The binder, a nanobody (VHH), covered a surface of β-strands and adjoining loops on a DUF3168 domain-containing protein from Micrococcaceae. This surface offered a patch of aromatic and aliphatic side chains, a strand with backbone available for hydrogen bonding, and a glycine- and proline-containing stretch leading into a loop.

Target sequence: MDADLELFLTGFIRSELALIGTPVTQGVFVSNAFPADARPKLVVVMDNGGPSTSIITSQPSVGITVMAGDDPSQGAEAKELARLVKMIVKDSARADPGNPVAAVLNSSGPFRITEEGGQPSYYLTFELAVVGQPFE

Starting binder sequence: QVQLQESGGGLVQAGGSLRLSCAASGSSGPVFKDGWYRQAPGKEREQVAGINSQDYTKYADSVKGRFTISRDNDTVYLQMNSLKPEDTAVYYCAALYFNPERPDELNKYWGQGTQVTVSS

This is the structural model for those sequences.
Amino acid sequence: MDADLELFLTGFIRSELALIGTPVTQGVFVSNAFPADARPKLVVVMDNGGPSTSIITSQPSVGITVMAGDDPSQGAEAKELARLVKMIVKDSARADPGNPVAAVLNSSGPFRITEEGGQPSYYLTFELAVVGQPFE
Amino acid sequence: QVQLQESGGGLVQAGGSLRLSCAASGSSGPVFKDGWYRQAPGKEREQVAGINSQDYTKYADSVKGRFTISRDNDTVYLQMNSLKPEDTAVYYCAALYFNPERPDELNKYWGQGTQVTVSS
């Protein structure tokens, strides 16, 4: 279920950023869609899909865009936030009831995104092993 | 460094079909990810479809079953069937490419947009 994975990851990231409680993690908008209004700090989680490995398991690729700051020449805050998000997601496979993430198989990034006129941005990718609900 | 050019937009009756194309020129690194986006008047720009380097696809819920993204070398397509008036928007292609000189960087490019108008 695509919506369930994005819902889980956005909630988990939001909670873990709040627990870290440093200036870089404060005021971060975490979502599965890019908001219309500009946000000072933004984490967007997208389930990019991937192969099913059984009736109830799959290996989706997840992309996460991390944006922070307002000066394209100054990417340090966005990079630090991206590193923290990467750490959080790499630790998301816990024996928690209702957690769909069974394992983090691979992770890449942060890749700096260069776009004319854009906010400093980094991109992360993850390959996950996910257990879905038996009655899909 | 890369230029993206959309084509195939226009006016179509509800229930009709259009095929958008996005041609890339001046490519420098391999493509990481391609996508189609749209923006209707007074609305947010939303991702309509995406295709990654392994050809896995994703669609917005509003277009699942009606739209199909595909890629053939330097061209990305969006086949739009069963069009509805609410599909009226400017459609943009976008792509992320690896920077060939900085392998930890991605360059993002946008096309200029093509208007799709669906009349009732």
């Amino acid at each position: 279920m695509d919506a369930d994975l994005e819902l889980f990851l956005t909630g988990f990231i939001r909670s873990e950023l709040a627990l870290i409680g440093t200036p870089v993690t404060q005021g971060v908008f975490v979502s599965n869609a890019f908001p219309a209004d500009a946000r000072p700090k933004l984490v967007v989680v997208m389930d990019n899909g991937g192969p099913s490995t059984s009736i109830i398991t799959s290996q989706p690729s997840v992309g996460i865009t991390v944006m922070a700051g307002d000066d394209p020449s100054q990417g340090a805050e966005a990079k630090e936030l991206a590193r923290l998000v990467k750490m959080i997601v790499k630790d998301s496979a816990r024996a928690d009831p209702g957690n769909p993430v069974a394992a983090v198989l691979n992770s890449s990034g942060p890749f700096r995104i260069t776009e004319e006129g854009g906010q400093p941005s980094y991109y992360l990718t993850f390959e996950l092993a996910v257990v879905g609900q038996p009655f899909e | 460094q890369v230029q993206l050019q959309e084509s195939g937009g226009g006016l179509v009756q509800a229930g009709g079909s259009l095929r958008l194309s996005c041609a890339a020129s001046g490519s420098s690194g391999p493509v990481f990810k391609d996508g189609w986006y749209r923006q209707a008047p007074g609305k947010e720009r939303e991702q309509v479809a995406g295709i990654n380097s392994q050809d896995y696809t994703k669609y917005a819920d509003s277009v699942k079953g009606r739209f199909t993204i595909s890629r053939d070398n330097d061209t990305v397509y969006l086949q739009m069937n069963s069009l509805k008036p609410e599909d009226t928007a400017v459609y943009y292609c976008a792509a992320l490419y690896f920077n060939p000189e900085r392998p930890d960087e991605l360059n993002k490019y946008w096309g200029q947009g093509t208007q799709v108008t669906v009349s009732s």

All structures and outcomes here were computed by a prediction model, not measured, and real binding may differ. Residues are numbered sequentially along each chain, without an antibody numbering scheme.

At the start, the binder's CDR3 loop paired with the backbone of target Arg112 and Thr114, CDR1 met target Tyr123, and CDR2 lay along the target from Asp47 to Pro51. Each variant was made from, and compared with, the best design so far, called the parent sequence.

## Variant 1: Y56W+F98W

Y56W+F98W scored below the parent sequence. Binder Tyr56 in CDR2 had rested on target Gly50 and Pro51, and binder Phe98 in CDR3 on target Phe111. With both enlarged to tryptophan, the binder could not be placed reliably, and neither change could be singled out.

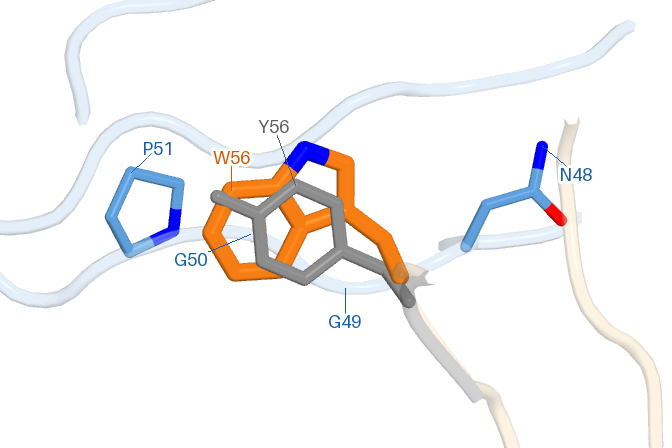
Y56W near target Asn48 to Pro51, with the old side chain in gray, the new one in orange and target residues in blue. Only one of the repeated predictions is pictured each time, with dashes for its possible hydrogen bonds; a bond that most other predictions lack is treated as absent in the text.

## Variant 2: F32L

Predicted affinity increased with F32L, which was carried forward. In CDR1, Phe32 had touched target Tyr123 and Thr125, whereas leucine kept only Tyr123. The contacts do not explain the gain, though a smaller, more flexible hydrophobic side chain may have fitted the ring more comfortably.

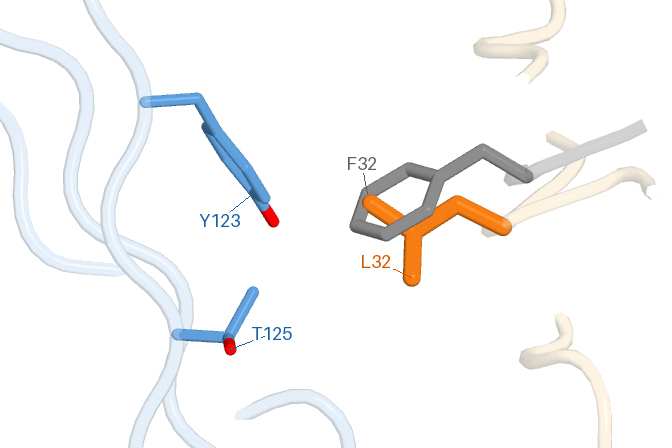
F32L beside target Tyr123 and Thr125.

## Variant 3: Y56W+K58H

Y56W+K58H came out far behind in the prediction. Binder Lys58, in CDR2, had formed a salt bridge with target Glu6, hydrogen-bonded to the Asp47 backbone and lain against Asp47 and Asn48. Histidine is shorter and mostly uncharged, but no dependable complex emerged, and its effect could not be separated from the tryptophan's.

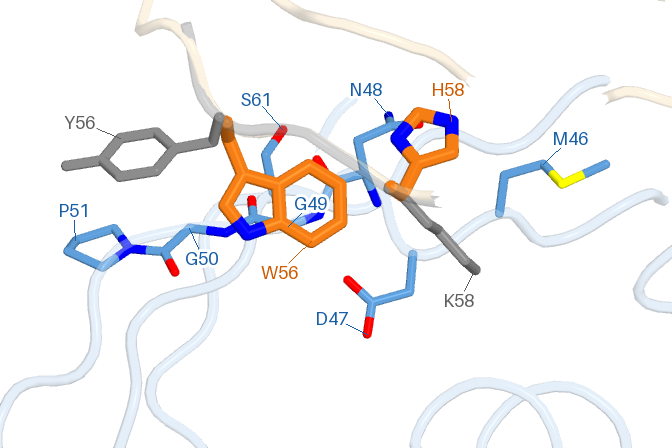
Y56W+K58H overlaid on the parent's pose, near target Met46 to Pro51.

## Variant 4: L96F+F98L

With L96F+F98L, predicted affinity decreased sharply. In CDR3, Leu96 had contacted target Tyr123, and Phe98 target Phe111. The swap preserved composition yet left the binder's position uncertain, suggesting that side-chain shape mattered here as well as hydrophobicity.

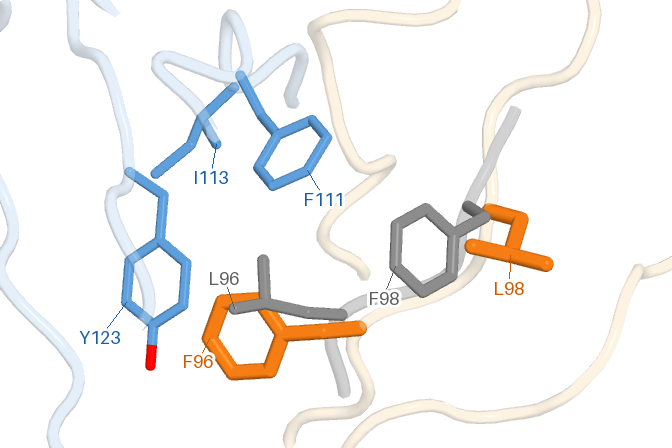
L96F+F98L overlaid on the parent's pose, with target Phe111, Ile113 and Tyr123.

## Variant 5: Y56I+L106D

Y56I+L106D scored far below the parent sequence. Leu106 in CDR3 had nestled against target Phe111 and Tyr123 while its backbone bonded to Arg112 and Thr114. Aspartate would put a charge in that hydrophobic patch, a plausible reason why no reliable arrangement was found, although losing the ring at binder position 56 may have contributed.

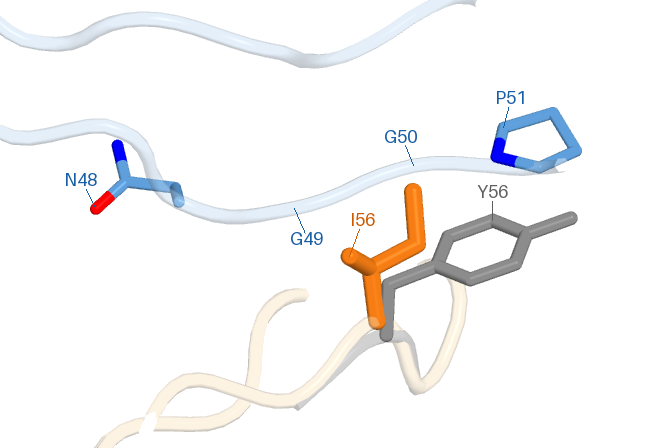
Y56I overlaid on the parent's pose, near target Asn48 to Pro51.

## Variant 6: F98W

F98W alone came out ahead in the prediction and was kept. Tryptophan retained the contact with target Phe111, perhaps covering it better with its broader ring. Elsewhere, binder Glu105 gained contact with target Arg112, binder Asp104 lost its backbone bond to that residue, and binder Glu44 left target Ala36. The result pointed to Y56W as the liability in variant 1, though that variant also lacked F32L.

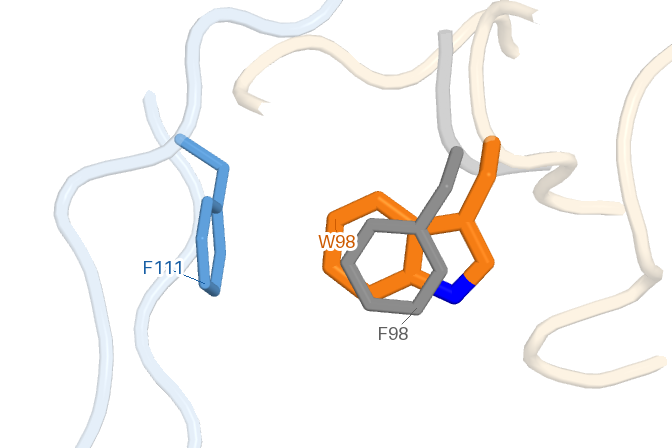
F98W beside target Phe111.

## Variant 7: N52T+K58S

N52T+K58S, both in CDR2, scored above the parent sequence and replaced it. Binder Asn52 had only grazed target Asn48 and Gly49, whereas threonine settled against Asn48. Binder Ser58 gave up lysine's salt bridge to target Glu6 but kept the hydrogen bond to the Asp47 backbone, and its packing moved from Asp47 to Asn48. Binder Lys33 also came to rest on target Asn48. Compact polar side chains may have improved the fit around this strand, but neither change was isolated.

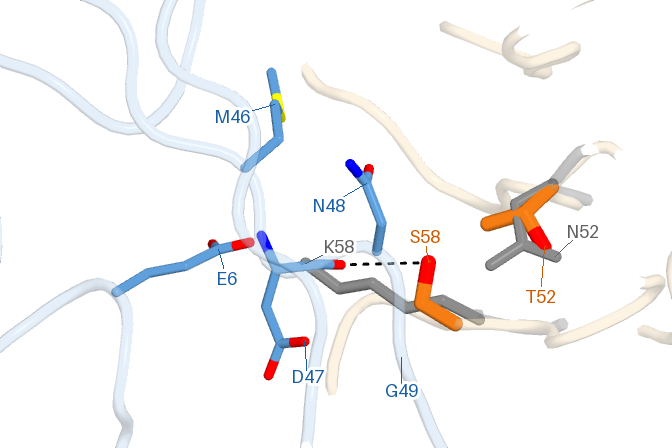
N52T+K58S with target Glu6 and Met46 to Gly49.

## Variant 8: Y56W+N107D

Predicted affinity decreased greatly for Y56W+N107D. Tryptophan still lay on target Gly50 and Pro51, and Asp107 in CDR3, like asparagine before it, only brushed target Thr114. The losses appeared elsewhere: framework Tyr37 parted from target Phe34, and binder Leu106 from target Ile113.

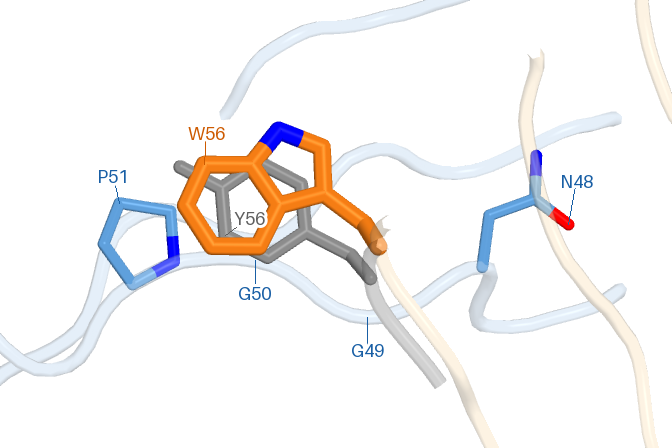
Y56W beside target Asn48, Gly49, Gly50 and Pro51.

## Variant 9: Y56W+K108L

Y56W+K108L came out far behind in the prediction. Lys108 in CDR3 had lain along target Ile113 and Glu115, with its backbone bonded to Thr114. The variant yielded no trustworthy complex, so the part played by each change remained unclear.

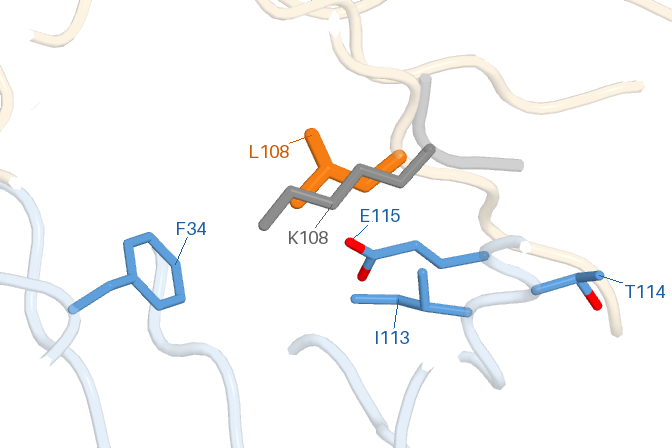
K108L overlaid on the parent's pose, with target Phe34 and Ile113 to Glu115.

## Variant 10: Y56W

On its own, Y56W scored far below the parent sequence. The new ring reached target Gly50 and Pro51 as tyrosine had, but the binder shifted and its Tyr37 lost target Phe34. In this sequence, accommodating the bulkier ring may have disturbed other parts of the interface.

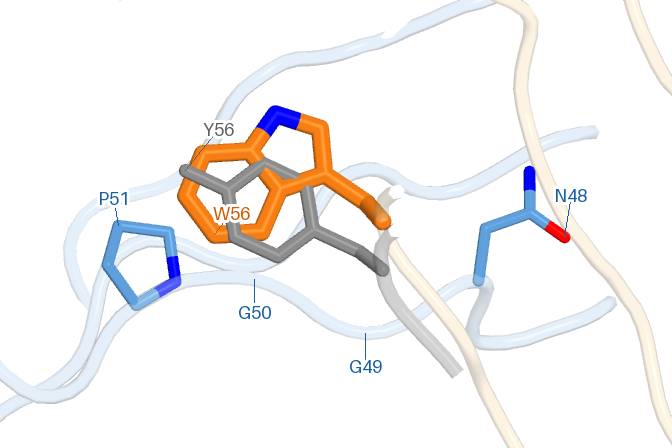
Y56W alongside target Asn48 to Pro51.

## Variant 11: K108L

K108L alone caused a large decrease in predicted affinity. Leucine preserved the contacts with target Ile113 and Glu115 and the backbone bond to Thr114, although binder Leu106 lost Ile113. Lysine probably suited this site because it offers both a hydrocarbon stem for the isoleucine and a positive charge near the glutamate.

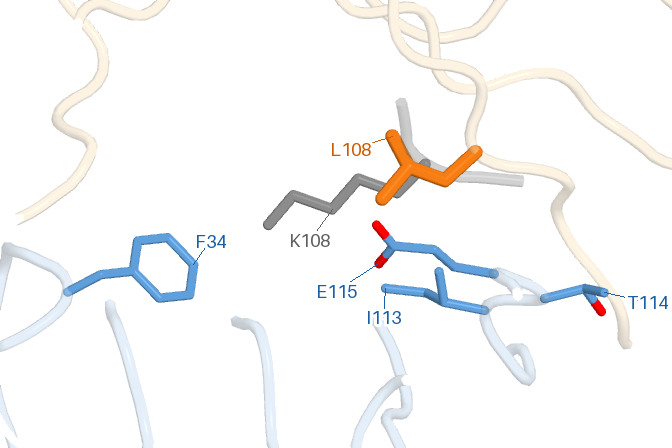
K108L with target Phe34, Ile113, Thr114 and Glu115.

## Variant 12: N107D

The single change N107D came out far behind in the prediction. Binder Asn107 had made only glancing contact with target Thr114, which does not explain why the variant could not be placed with confidence. A negative charge may have been unfavorable between binder Leu106 and Lys108, which both paired with the target's backbone.

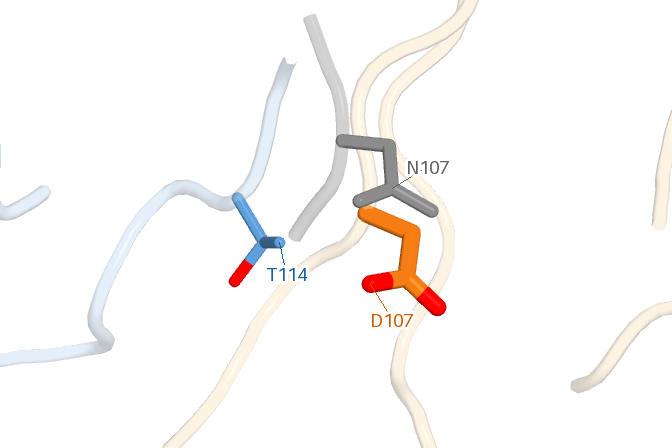
N107D near target Thr114.

## Variant 13: L106N

L106N scored far below the parent sequence. Binder Leu106 had sat among target Phe111, Ile113 and Tyr123, and with asparagine no reliable complex was predicted. Asparagine is similar in size but polar, so this result, consistent with the earlier aspartate variant, suggested that the site needed a hydrophobic side chain.

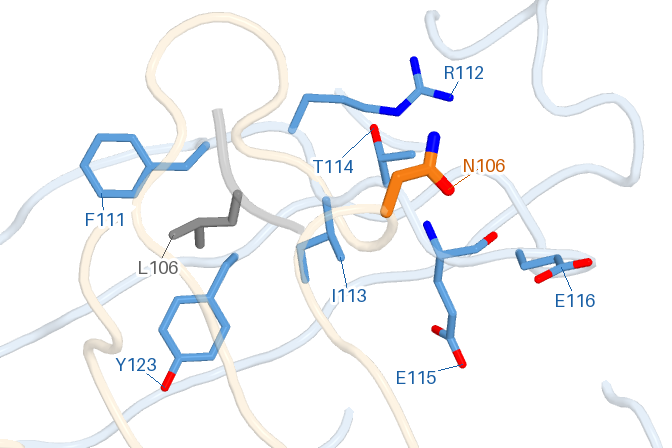
L106N overlaid on the parent's pose, with target Phe111 to Glu116 and Tyr123.

## Variant 14: D55G

Predicted affinity was essentially unchanged by D55G, and the parent sequence was retained. Neither aspartate nor glycine at this CDR2 position made a persistent contact with the target, which may be why removing the side chain mattered little.

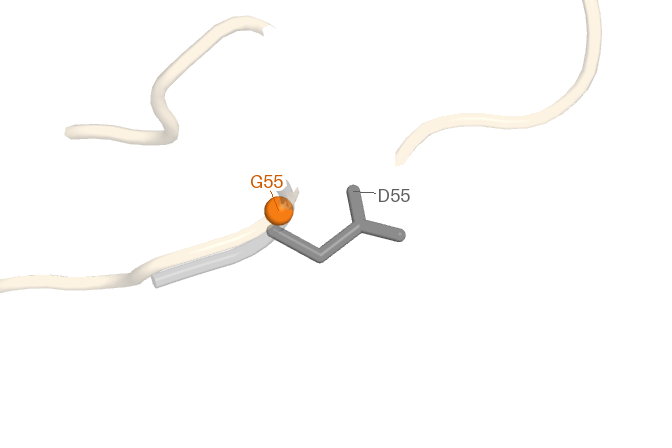
D55G, with no target residue close enough to be drawn.

## Variant 15: Y56H

Y56H scored about level with the parent sequence and was not adopted. Histidine kept tyrosine's contact with target Gly50 but not with Pro51. A smaller ring thus appeared sufficient on this loop.

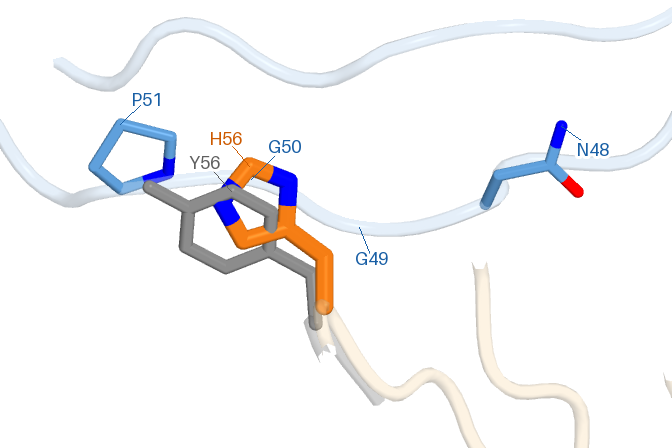
Y56H beside target Asn48 to Pro51.

## Variant 16: Q54K+Y56W

Q54K+Y56W came out ahead in the prediction, and both changes were kept. In CDR2, Gln54 had made no lasting target contact, whereas lysine just reached target Glu127. Binder Trp56 now spread over target Gly49 as well as Gly50 and Pro51, where glycines leave the backbone open to a flat ring. Attraction between lysine and glutamate may have helped seat the tryptophan, which had been costly alone. Q54K was never tried separately, so that cooperation remains an inference.

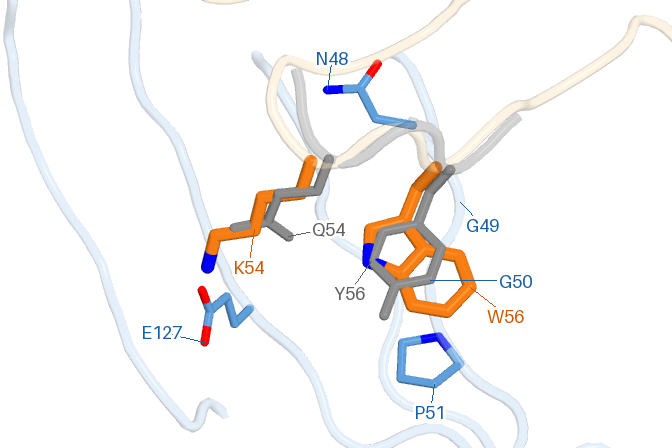
Q54K+Y56W with target Asn48 to Pro51 and Glu127.

## Variant 17: K33T

With K33T, predicted affinity decreased steeply. In the parent sequence, Lys33 of CDR1 had both leaned on target Asn48 and hydrogen-bonded to it. Threonine was probably too short to do the same, though the variant's placement was too uncertain to confirm this.

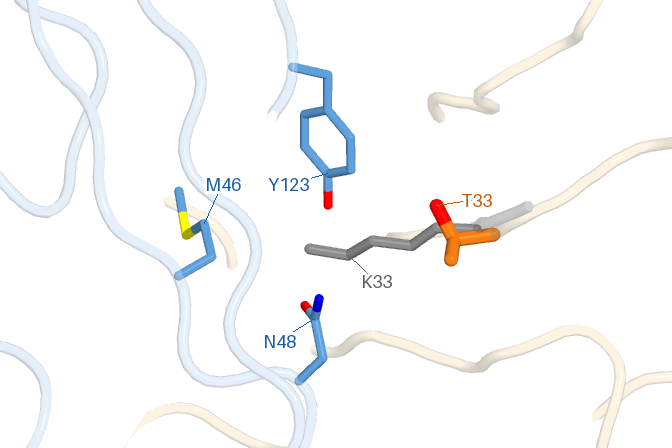
K33T overlaid on the parent's pose, with target Met46, Asn48 and Tyr123.

## The final design and what the target favors

The best design was variant 16, which carried F32L+N52T+Q54K+Y56W+K58S+F98W. It scored far above the starting sequence, and its interface was predicted with confidence.

Final binder sequence: QVQLQESGGGLVQAGGSLRLSCAASGSSGPVLKDGWYRQAPGKEREQVAGITSKDWTSYADSVKGRFTISRDNDTVYLQMNSLKPEDTAVYYCAALYWNPERPDELNKYWGQGTQVTVSS

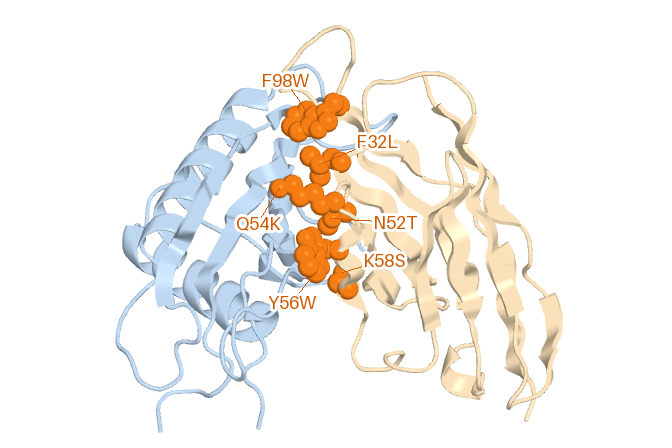
The whole final complex, with the target in pale blue, the binder in pale orange and side chains that differ from the start as orange spheres.

The predictions favored a CDR3 that paired with the backbone of target Arg112 and Thr114 while covering Phe111, Ile113 and Tyr123 with hydrophobic side chains. Binder Leu106 was central, supported by Leu96, a broad aromatic ring at 98 and leucine at CDR1 position 32. Near target Glu115, lysine was preferred at binder position 108, and framework Trp110 supplied a hydrogen bond. Framework Tyr37, Glu44 and Arg45 met the target loop from Ala33 to Pro35.

Around target Asp47 and Asn48, the predictions favored the long reach of binder Lys33 and the small polar pair Thr52 and Ser58. The target's glycine and proline stretch suited a ring at binder position 56: tyrosine and histidine were comparable, while tryptophan came out ahead only alongside Lys54.

The changes to avoid, by these predictions, were a polar residue at binder position 106, aspartate at 107, leucine at 108, threonine at 33, the swap of residues 96 and 98, and Trp56 without Lys54. Keeping a residue's own contacts did not guarantee that predicted affinity was kept, and the value of a change could depend on its neighbors.